Mutations in a nanobody designed against CsoR

The target was the copper-sensing transcriptional repressor CsoR.

Target sequence: MNDEKKKAVQLLKTARGQIEGIIKMIEDERYCIDISNQLMAVTALIKKSNKHILEQHLHGCVKAAFENEADKEKKLEELNKVIAKLMGN

Starting nanobody, numbered sequentially along the chain: QVQLVESGGGLVQAGGSLRLSCAASGRLFSILFMGWFRQAPGKEREFVAVVYPQIGSIDYAHSVKGRFTISRDNAKNTVYLQMNSLKPEDTAVYYCAVNDKDRSGKLTVYWGQGTQVTVSS

Folding the sequences together gives this model.
Amino acid sequence: MNDEKKKAVQLLKTARGQIEGIIKMIEDERYCIDISNQLMAVTALIKKSNKHILEQHLHGCVKAAFENEADKEKKLEELNKVIAKLMGN
Amino acid sequence: QVQLVESGGGLVQAGGSLRLSCAASGRLFSILFMGWFRQAPGKEREFVAVVYPQIGSIDYAHSVKGRFTISRDNAKNTVYLQMNSLKPEDTAVYYCAVNDKDRSGKLTVYWGQGTQVTVSS
Repeated sequence: MNDEKKKAVQLLKTARGQIEGIIKMIEDERYCIDISNQLMAVTALIKKSNKHILEQHLHGCVKAAFENEADKEKKLEELNKVIAKLMGN
Repeated sequence: QVQLVESGGGLVQAGGSLRLSCAASGRLFSILFMGWFRQAPGKEREFVAVVYPQIGSIDYAHSVKGRFTISRDNAKNTVYLQMNSLKPEDTAVYYCAVNDKDRSGKLTVYWGQGTQVTVSS
């Protein structure tokens, strides 16, 4: 597993722990704004994890497109798809 | 027709700096990436640096991280490569590349003709 994928996994593990804490906050009937703020923090971790996955793939597409001529057009189309996902869906 | 013109290459002592420029002329529609590649004699062309203008992401080859900086000028369709702490291993012909997506969705990669960078010890 490469370094970018390891970073994504670590962010997801952190998010998992925070989700467990948020569930307990809801069960304890904590203030809704506090719960919402924690949900937004988890969302940021998930988005950052997704960015690591997509940027790792993006870098690979550029390198592969110009190291193997047979794959060039396929890798350029994949690069286009990844950029679209990073701009938002 | 789109043409890419590199400039800024030359001979420099190890530890020195050079700034490469790549200016695109002609009509570009939607730039997916602008980047730099290099090829040393007897070696395969290798990736150096890239910027993805639409998402603001930048990437570098491991061998140049911390020494090279890619940047661009939106108004002029120009991409730059600031090369600091140059090593003899950086000696190569440096090529600019631009990936454009036209209005029909066709993807085209344009290449410059290259600029020689020579780093002497």

All structures and outcomes here were computed with a structure prediction model, and real binding may differ.

1. Mutating Phe33 to Leu in CDR1 gave a better predicted binder. Phe33 had rested against the target's Phe66 and Leu79, whereas the leucine met Val62 and Phe66. In the nanobody's framework, Phe37 reached Val62, and Arg45 gained a hydrogen bond to the Phe66 backbone and a salt bridge with Glu69. The smaller side chain may have let the framework settle closer. This candidate became the baseline.

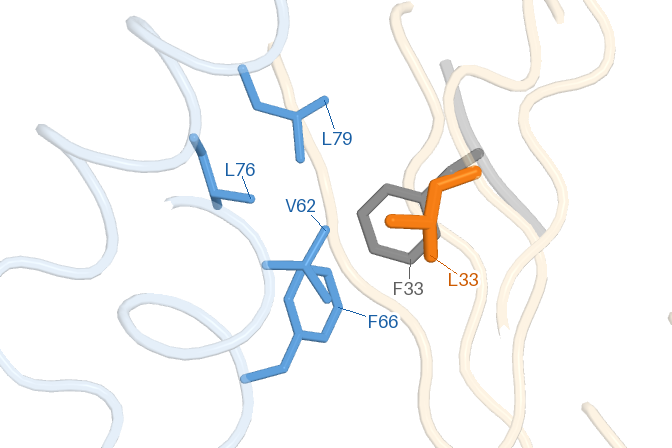
Phe33 to Leu, with the old side chain gray, the new one orange, and target residues Val62, Phe66, Leu76 and Leu79 blue. Each close-up shows one of several predicted models, with close polar atoms joined by dashes; some don't hold up in repeat predictions, and the text doesn't count them.

2. With Ile55 to Val in CDR2, the nanobody was much less likely to bind, by the model. Isoleucine had touched the target's Leu86 and Met87. Valine, one carbon shorter, kept Leu86 but traded Met87 for Ile83. Both side chains are hydrophobic, so reach and shape probably mattered here. The baseline kept Ile55.

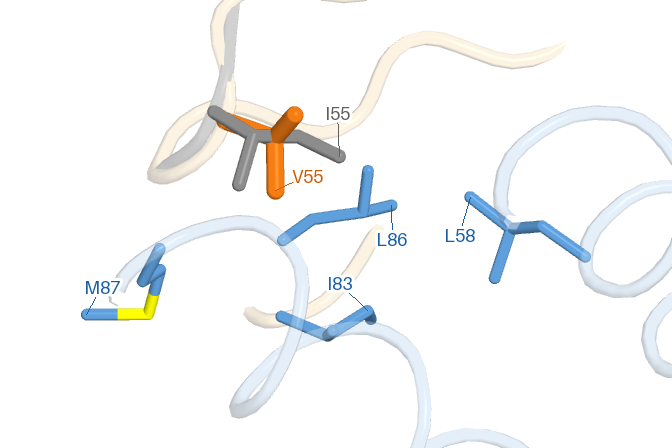
Ile55 to Val, near the target's Leu58, Ile83, Leu86 and Met87.

3. Leu107 to Gln, in CDR3, made a poorer predicted binder and was dropped. Leucine had lain across the target's Leu76, Glu77 and Asn80. Glutamine held only Leu76, adding a hydrogen bond to its backbone, while the nanobody's Tyr52 lost Ile83. The new bond apparently did not repay the loss of a broad nonpolar contact.

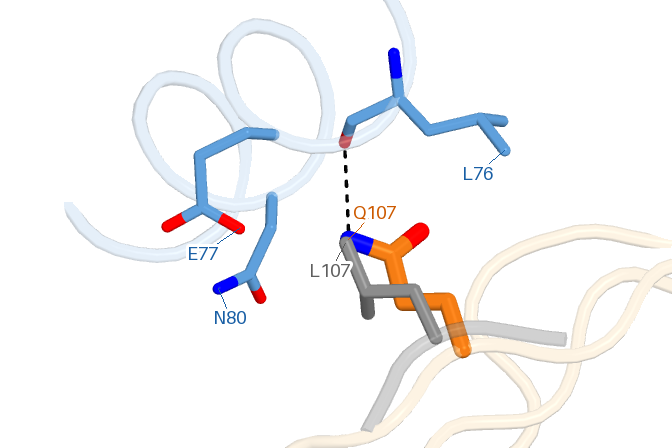
Leu107 to Gln, beside the target's Leu76, Glu77 and Asn80.

4. Gln54 to Phe in CDR2, together with Val109 to Ser in CDR3, gave a far poorer predicted binder. In the baseline, Gln54 touched the target's Met87, and Val109 sat against Phe66, Lys72 and Leu76. The model could not place the candidate reliably. Either the bulky ring or the small polar serine could have been responsible, and neither was kept.

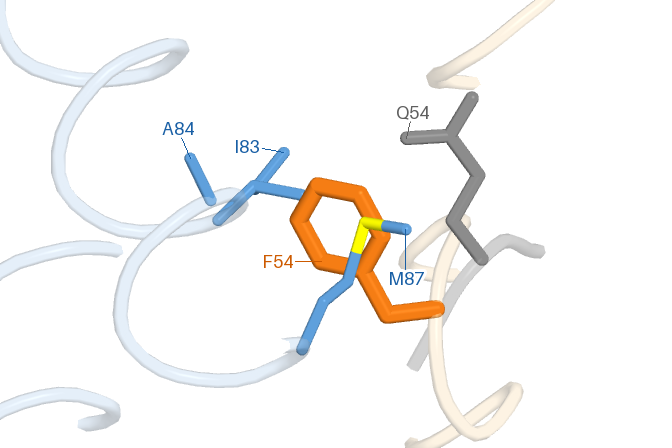
Gln54 to Phe, with the candidate laid onto the earlier design's pose, near the target's Ile83, Ala84 and Met87.

5. After Asp59 to Ser in CDR2, the model rated binding less likely. Aspartate had pressed against the target's His59 and hydrogen-bonded to it, but the shorter serine only grazed it. Although the nanobody's Val50 gained Val62, Leu32 lost Leu79, Ala97 lost Phe66, and Lys101 lost its hydrogen bond to Asn80. The bond to histidine may have steadied the wider interface. Asp59 stayed.

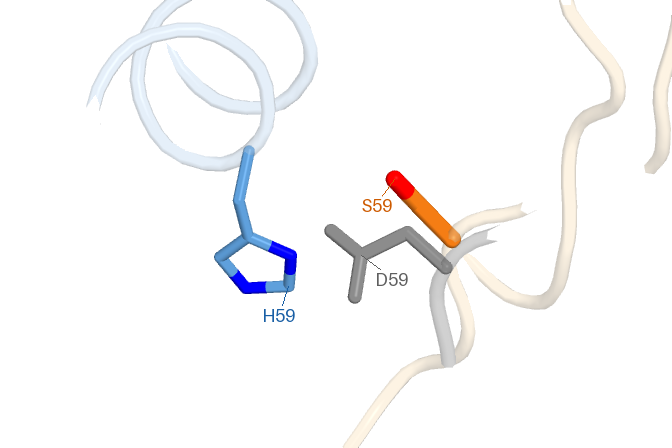
Asp59 to Ser, facing the target's His59.

6. Changing Lys101 to Ser in CDR3 produced a poorer predicted binder. Lysine had donated a hydrogen bond to the target's Asn80, while serine made no lasting contact. Serine can also donate hydrogen bonds, but was probably too short to span this gap. The baseline was unchanged.

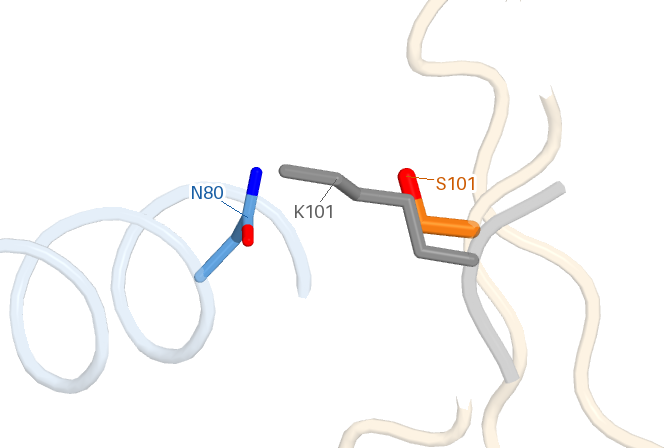
Lys101 to Ser, near the target's Asn80.

7. The candidate carrying Asp59 to Tyr in CDR2 was less likely to bind, by the model, and was set aside. Tyrosine still leaned against the target's His59 but lacked the aspartate's hydrogen bond. A smaller and a larger replacement had now both lost that bond and fared worse, suggesting that a well-placed acceptor mattered more than surface contact.

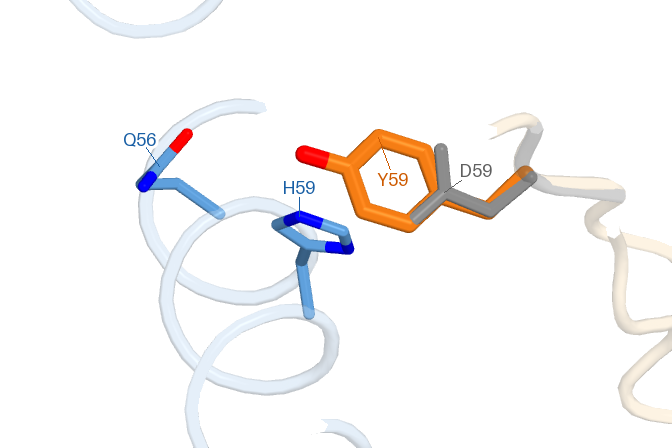
Asp59 to Tyr, beside the target's Gln56 and His59.

8. Asn99 to Leu and Arg103 to Ser, both in CDR3, yielded a better predicted binder. Asn99 had only brushed the target's Phe66, Leu76 and Leu79, whereas leucine settled against Leu76. Position 103 made no stable contact before or after. The nanobody's Phe47 gained Lys63, and Leu32 lost Leu79 and Ile83. A nonpolar side chain plausibly suited the hydrophobic surroundings of position 99, but neither mutation was tested alone. Both entered the baseline.

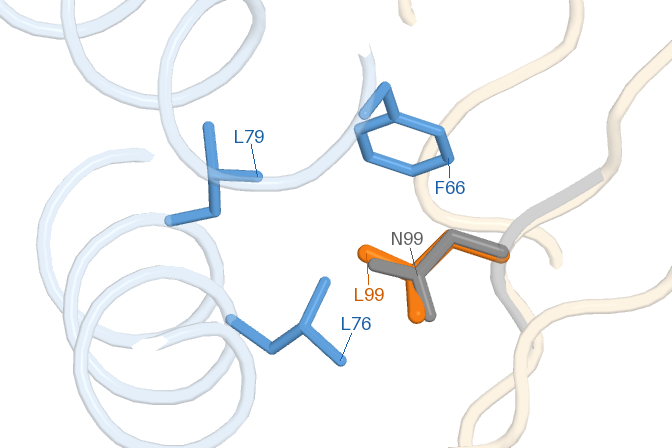
Asn99 to Leu, near the target's Phe66, Leu76 and Leu79.

9. Combining Leu33 to Trp in CDR1 with Tyr52 to Val in CDR2 left the nanobody far less likely to bind, by the model. Leu33 had touched the target's Phe66, and Tyr52 had spanned Leu58, Val62 and Ile83. No dependable binding position emerged for the candidate. Tryptophan may have crowded the interface, or valine may have left a gap. Both mutations were discarded.

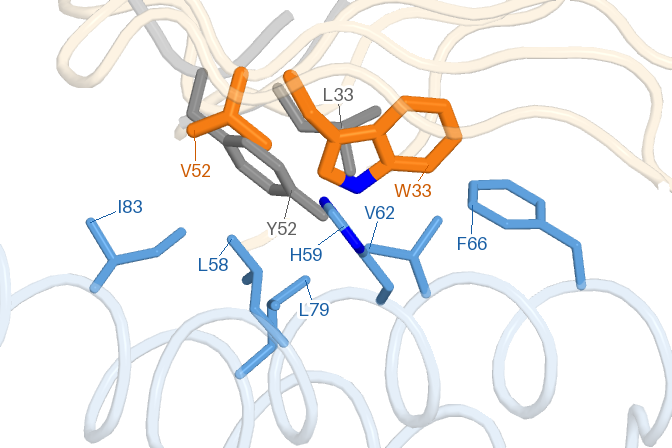
Leu33 to Trp and Tyr52 to Val, with the target's Leu58, His59, Val62, Phe66, Leu79 and Ile83.

10. Leu33 to Phe, restoring the original CDR1 residue, gave a poorer predicted binder. The ring added the target's Leu79 to the existing Phe66 contact, and the nanobody's Leu32 regained Ile83. However, Phe37 lost Val62, Phe47 lost His59, and Tyr52 lost Ile83. As in candidate 1, leucine seemed to let other residues sit better against the target, and it was retained.

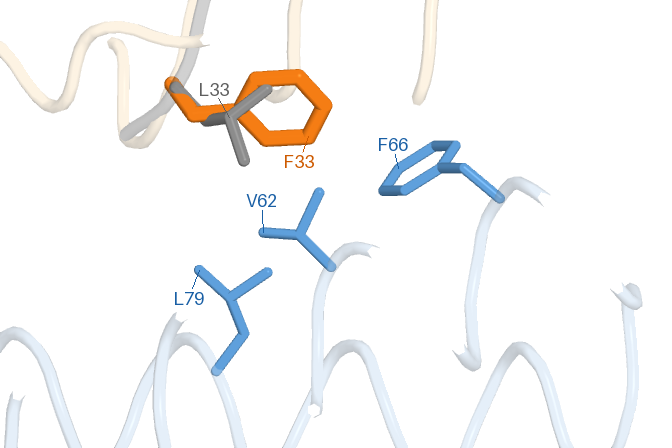
Leu33 to Phe, among the target's Val62, Phe66 and Leu79.

11. Ser57 to Lys in CDR2 left the nanobody about as likely to bind, by the model. Serine's hydrogen bond to the target's Glu55 gave way to a salt bridge and side-chain packing with the same residue, while the nanobody's Tyr52 lost Val62. Salt bridges near water often add little, which may explain the even result. The baseline kept Ser57.

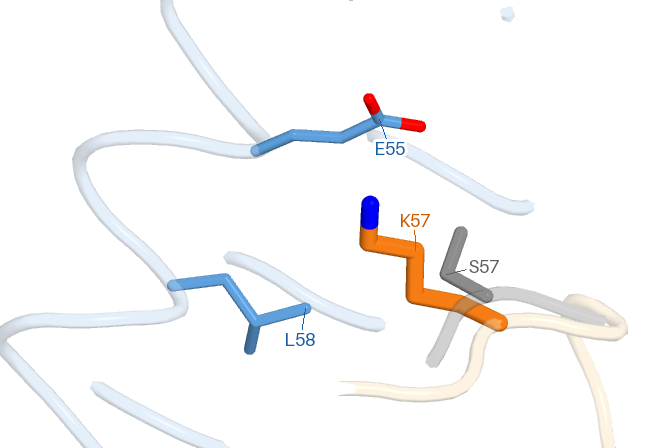
Ser57 to Lys, beside the target's Glu55 and Leu58.

12. A much poorer predicted binder came from Ile55 to Ser in CDR2. Isoleucine had covered the target's Leu86 and Met87, and with serine the model found no convincing arrangement of the complex. Together with the valine result, this suggested that the patch needed a sufficiently long hydrophobic side chain. Ile55 remained.

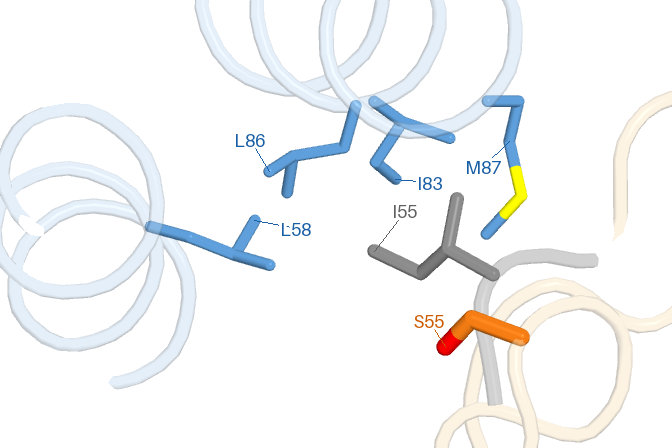
Ile55 to Ser, near the target's Leu58, Ile83, Leu86 and Met87.

13. Tyr52 to Ser in CDR2, paired with Val109 to Ile in CDR3, made binding much less likely, by the model. Serine held none of the tyrosine's contacts with the target's Leu58, Val62 and Ile83. Isoleucine kept Phe66 and Leu76 but lost Lys72. The nanobody's Leu32 traded Asn80 for Ile83, and Leu33 gained Leu79 and Ile83, while Phe37 lost Val62 and Arg45 lost its salt bridge. Removing the ring was a plausible cause, though not an isolated one. The pair was rejected.

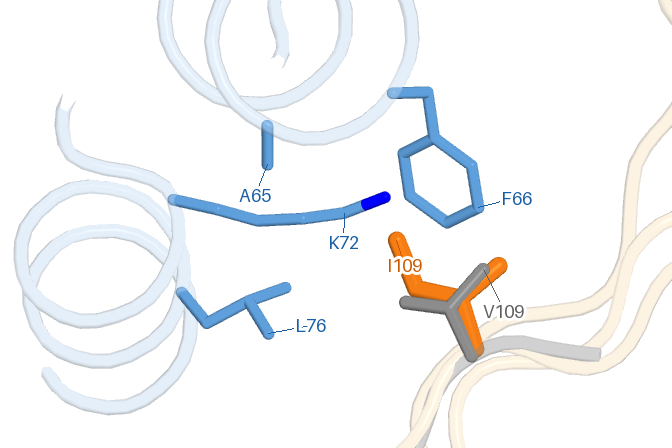
Val109 to Ile, beside the target's Ala65, Phe66, Lys72 and Leu76.

14. With Ser57 to Tyr in CDR2, the candidate was a better predicted binder and became the baseline. Tyrosine gave up the hydrogen bond to the target's Glu55 but lay against both Glu55 and Leu58. The nanobody's Leu32 regained Ile83, and Tyr52 lost Val62. Since lysine had engaged only Glu55 without benefit, the ring's reach to hydrophobic Leu58 may have made the difference.

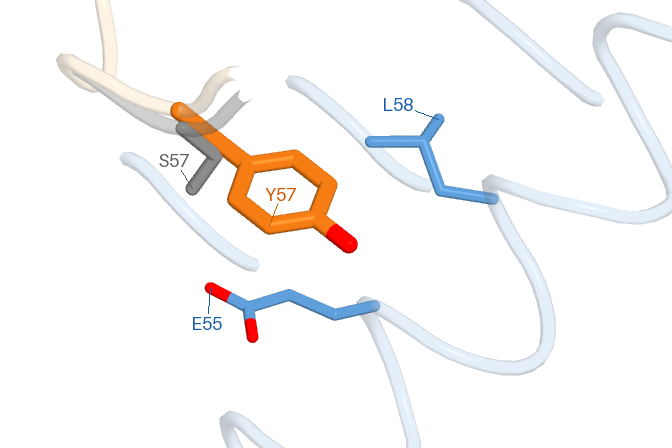
Ser57 to Tyr, beside the target's Glu55 and Leu58.

15. Ile55 to Lys in CDR2 and Leu107 to Ala in CDR3 together gave a far poorer predicted binder. Ile55 had contacted the target's Leu86 and Met87, and Leu107 had contacted Leu76, Glu77 and Asn80. The candidate's placement was too uncertain to interpret. Both positions had resisted earlier substitutions, so either the added charge or the shortened side chain could have hurt. Neither was carried forward.

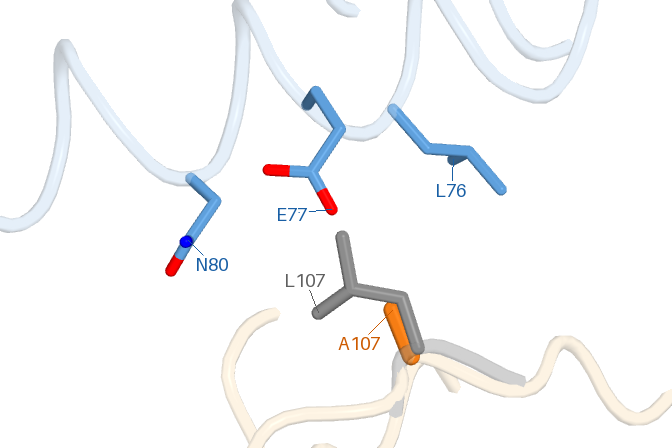
Leu107 to Ala, with the candidate laid onto the earlier design's pose, near the target's Leu76, Glu77 and Asn80.

16. Leu99 to Ile in CDR3 made the nanobody less likely to bind, by the model. Isoleucine kept the target's Leu76 and added Phe66, and the nanobody's Tyr52 gained Leu79. However, Leu33 and Ala97 both lost Phe66, and Phe47 lost Glu67. Branching nearer the backbone may have displaced these other contacts. Leu99 stayed.

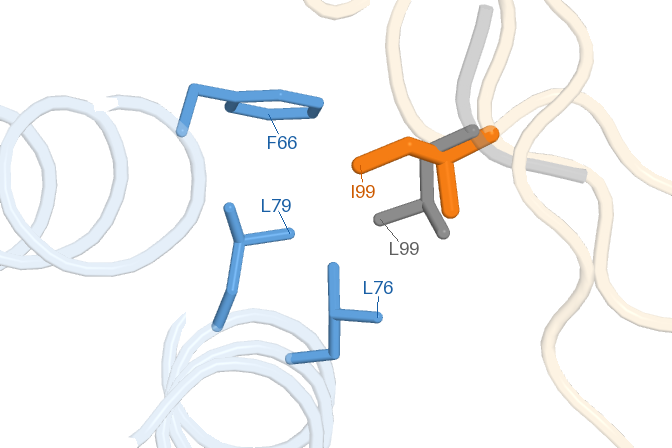
Leu99 to Ile, near the target's Phe66, Leu76 and Leu79.

The best design was candidate 14, carrying Phe33 to Leu, Ser57 to Tyr, Asn99 to Leu and Arg103 to Ser. It was a far better predicted binder than the starting nanobody, and the model was confident in its interface.

Final sequence: QVQLVESGGGLVQAGGSLRLSCAASGRLFSILLMGWFRQAPGKEREFVAVVYPQIGYIDYAHSVKGRFTISRDNAKNTVYLQMNSLKPEDTAVYYCAVLDKDSSGKLTVYWGQGTQVTVSS

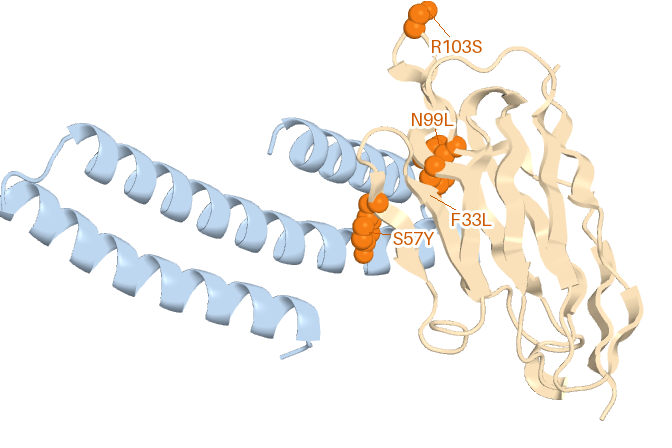
The final complex, with the target pale blue, the nanobody pale orange, and side chains that differ from the start shown as orange spheres.

Overall, the predictions favored well-fitted hydrophobic side chains along the target's helices. The target's Phe66 was surrounded by the nanobody's Leu33, Phe37, Ala97, Val109 and Trp111, with leucine preferred over phenylalanine at 33. Its Leu76 was best served by leucines at 99 and 107, and its Leu86 and Met87 by isoleucine at 55. Around its Leu58, the model favored tyrosine at 57 and probably at 52, although Tyr52 was never mutated alone.

The predictions also favored keeping the hydrogen bonds from the nanobody's Asp59 to His59 and from Lys101 to Asn80. Arg45 supplied a salt bridge to the target's Glu69, though it was never varied. They argued against shortening Ile55, making positions 55 or 107 polar, and adding a local contact at the expense of contacts elsewhere.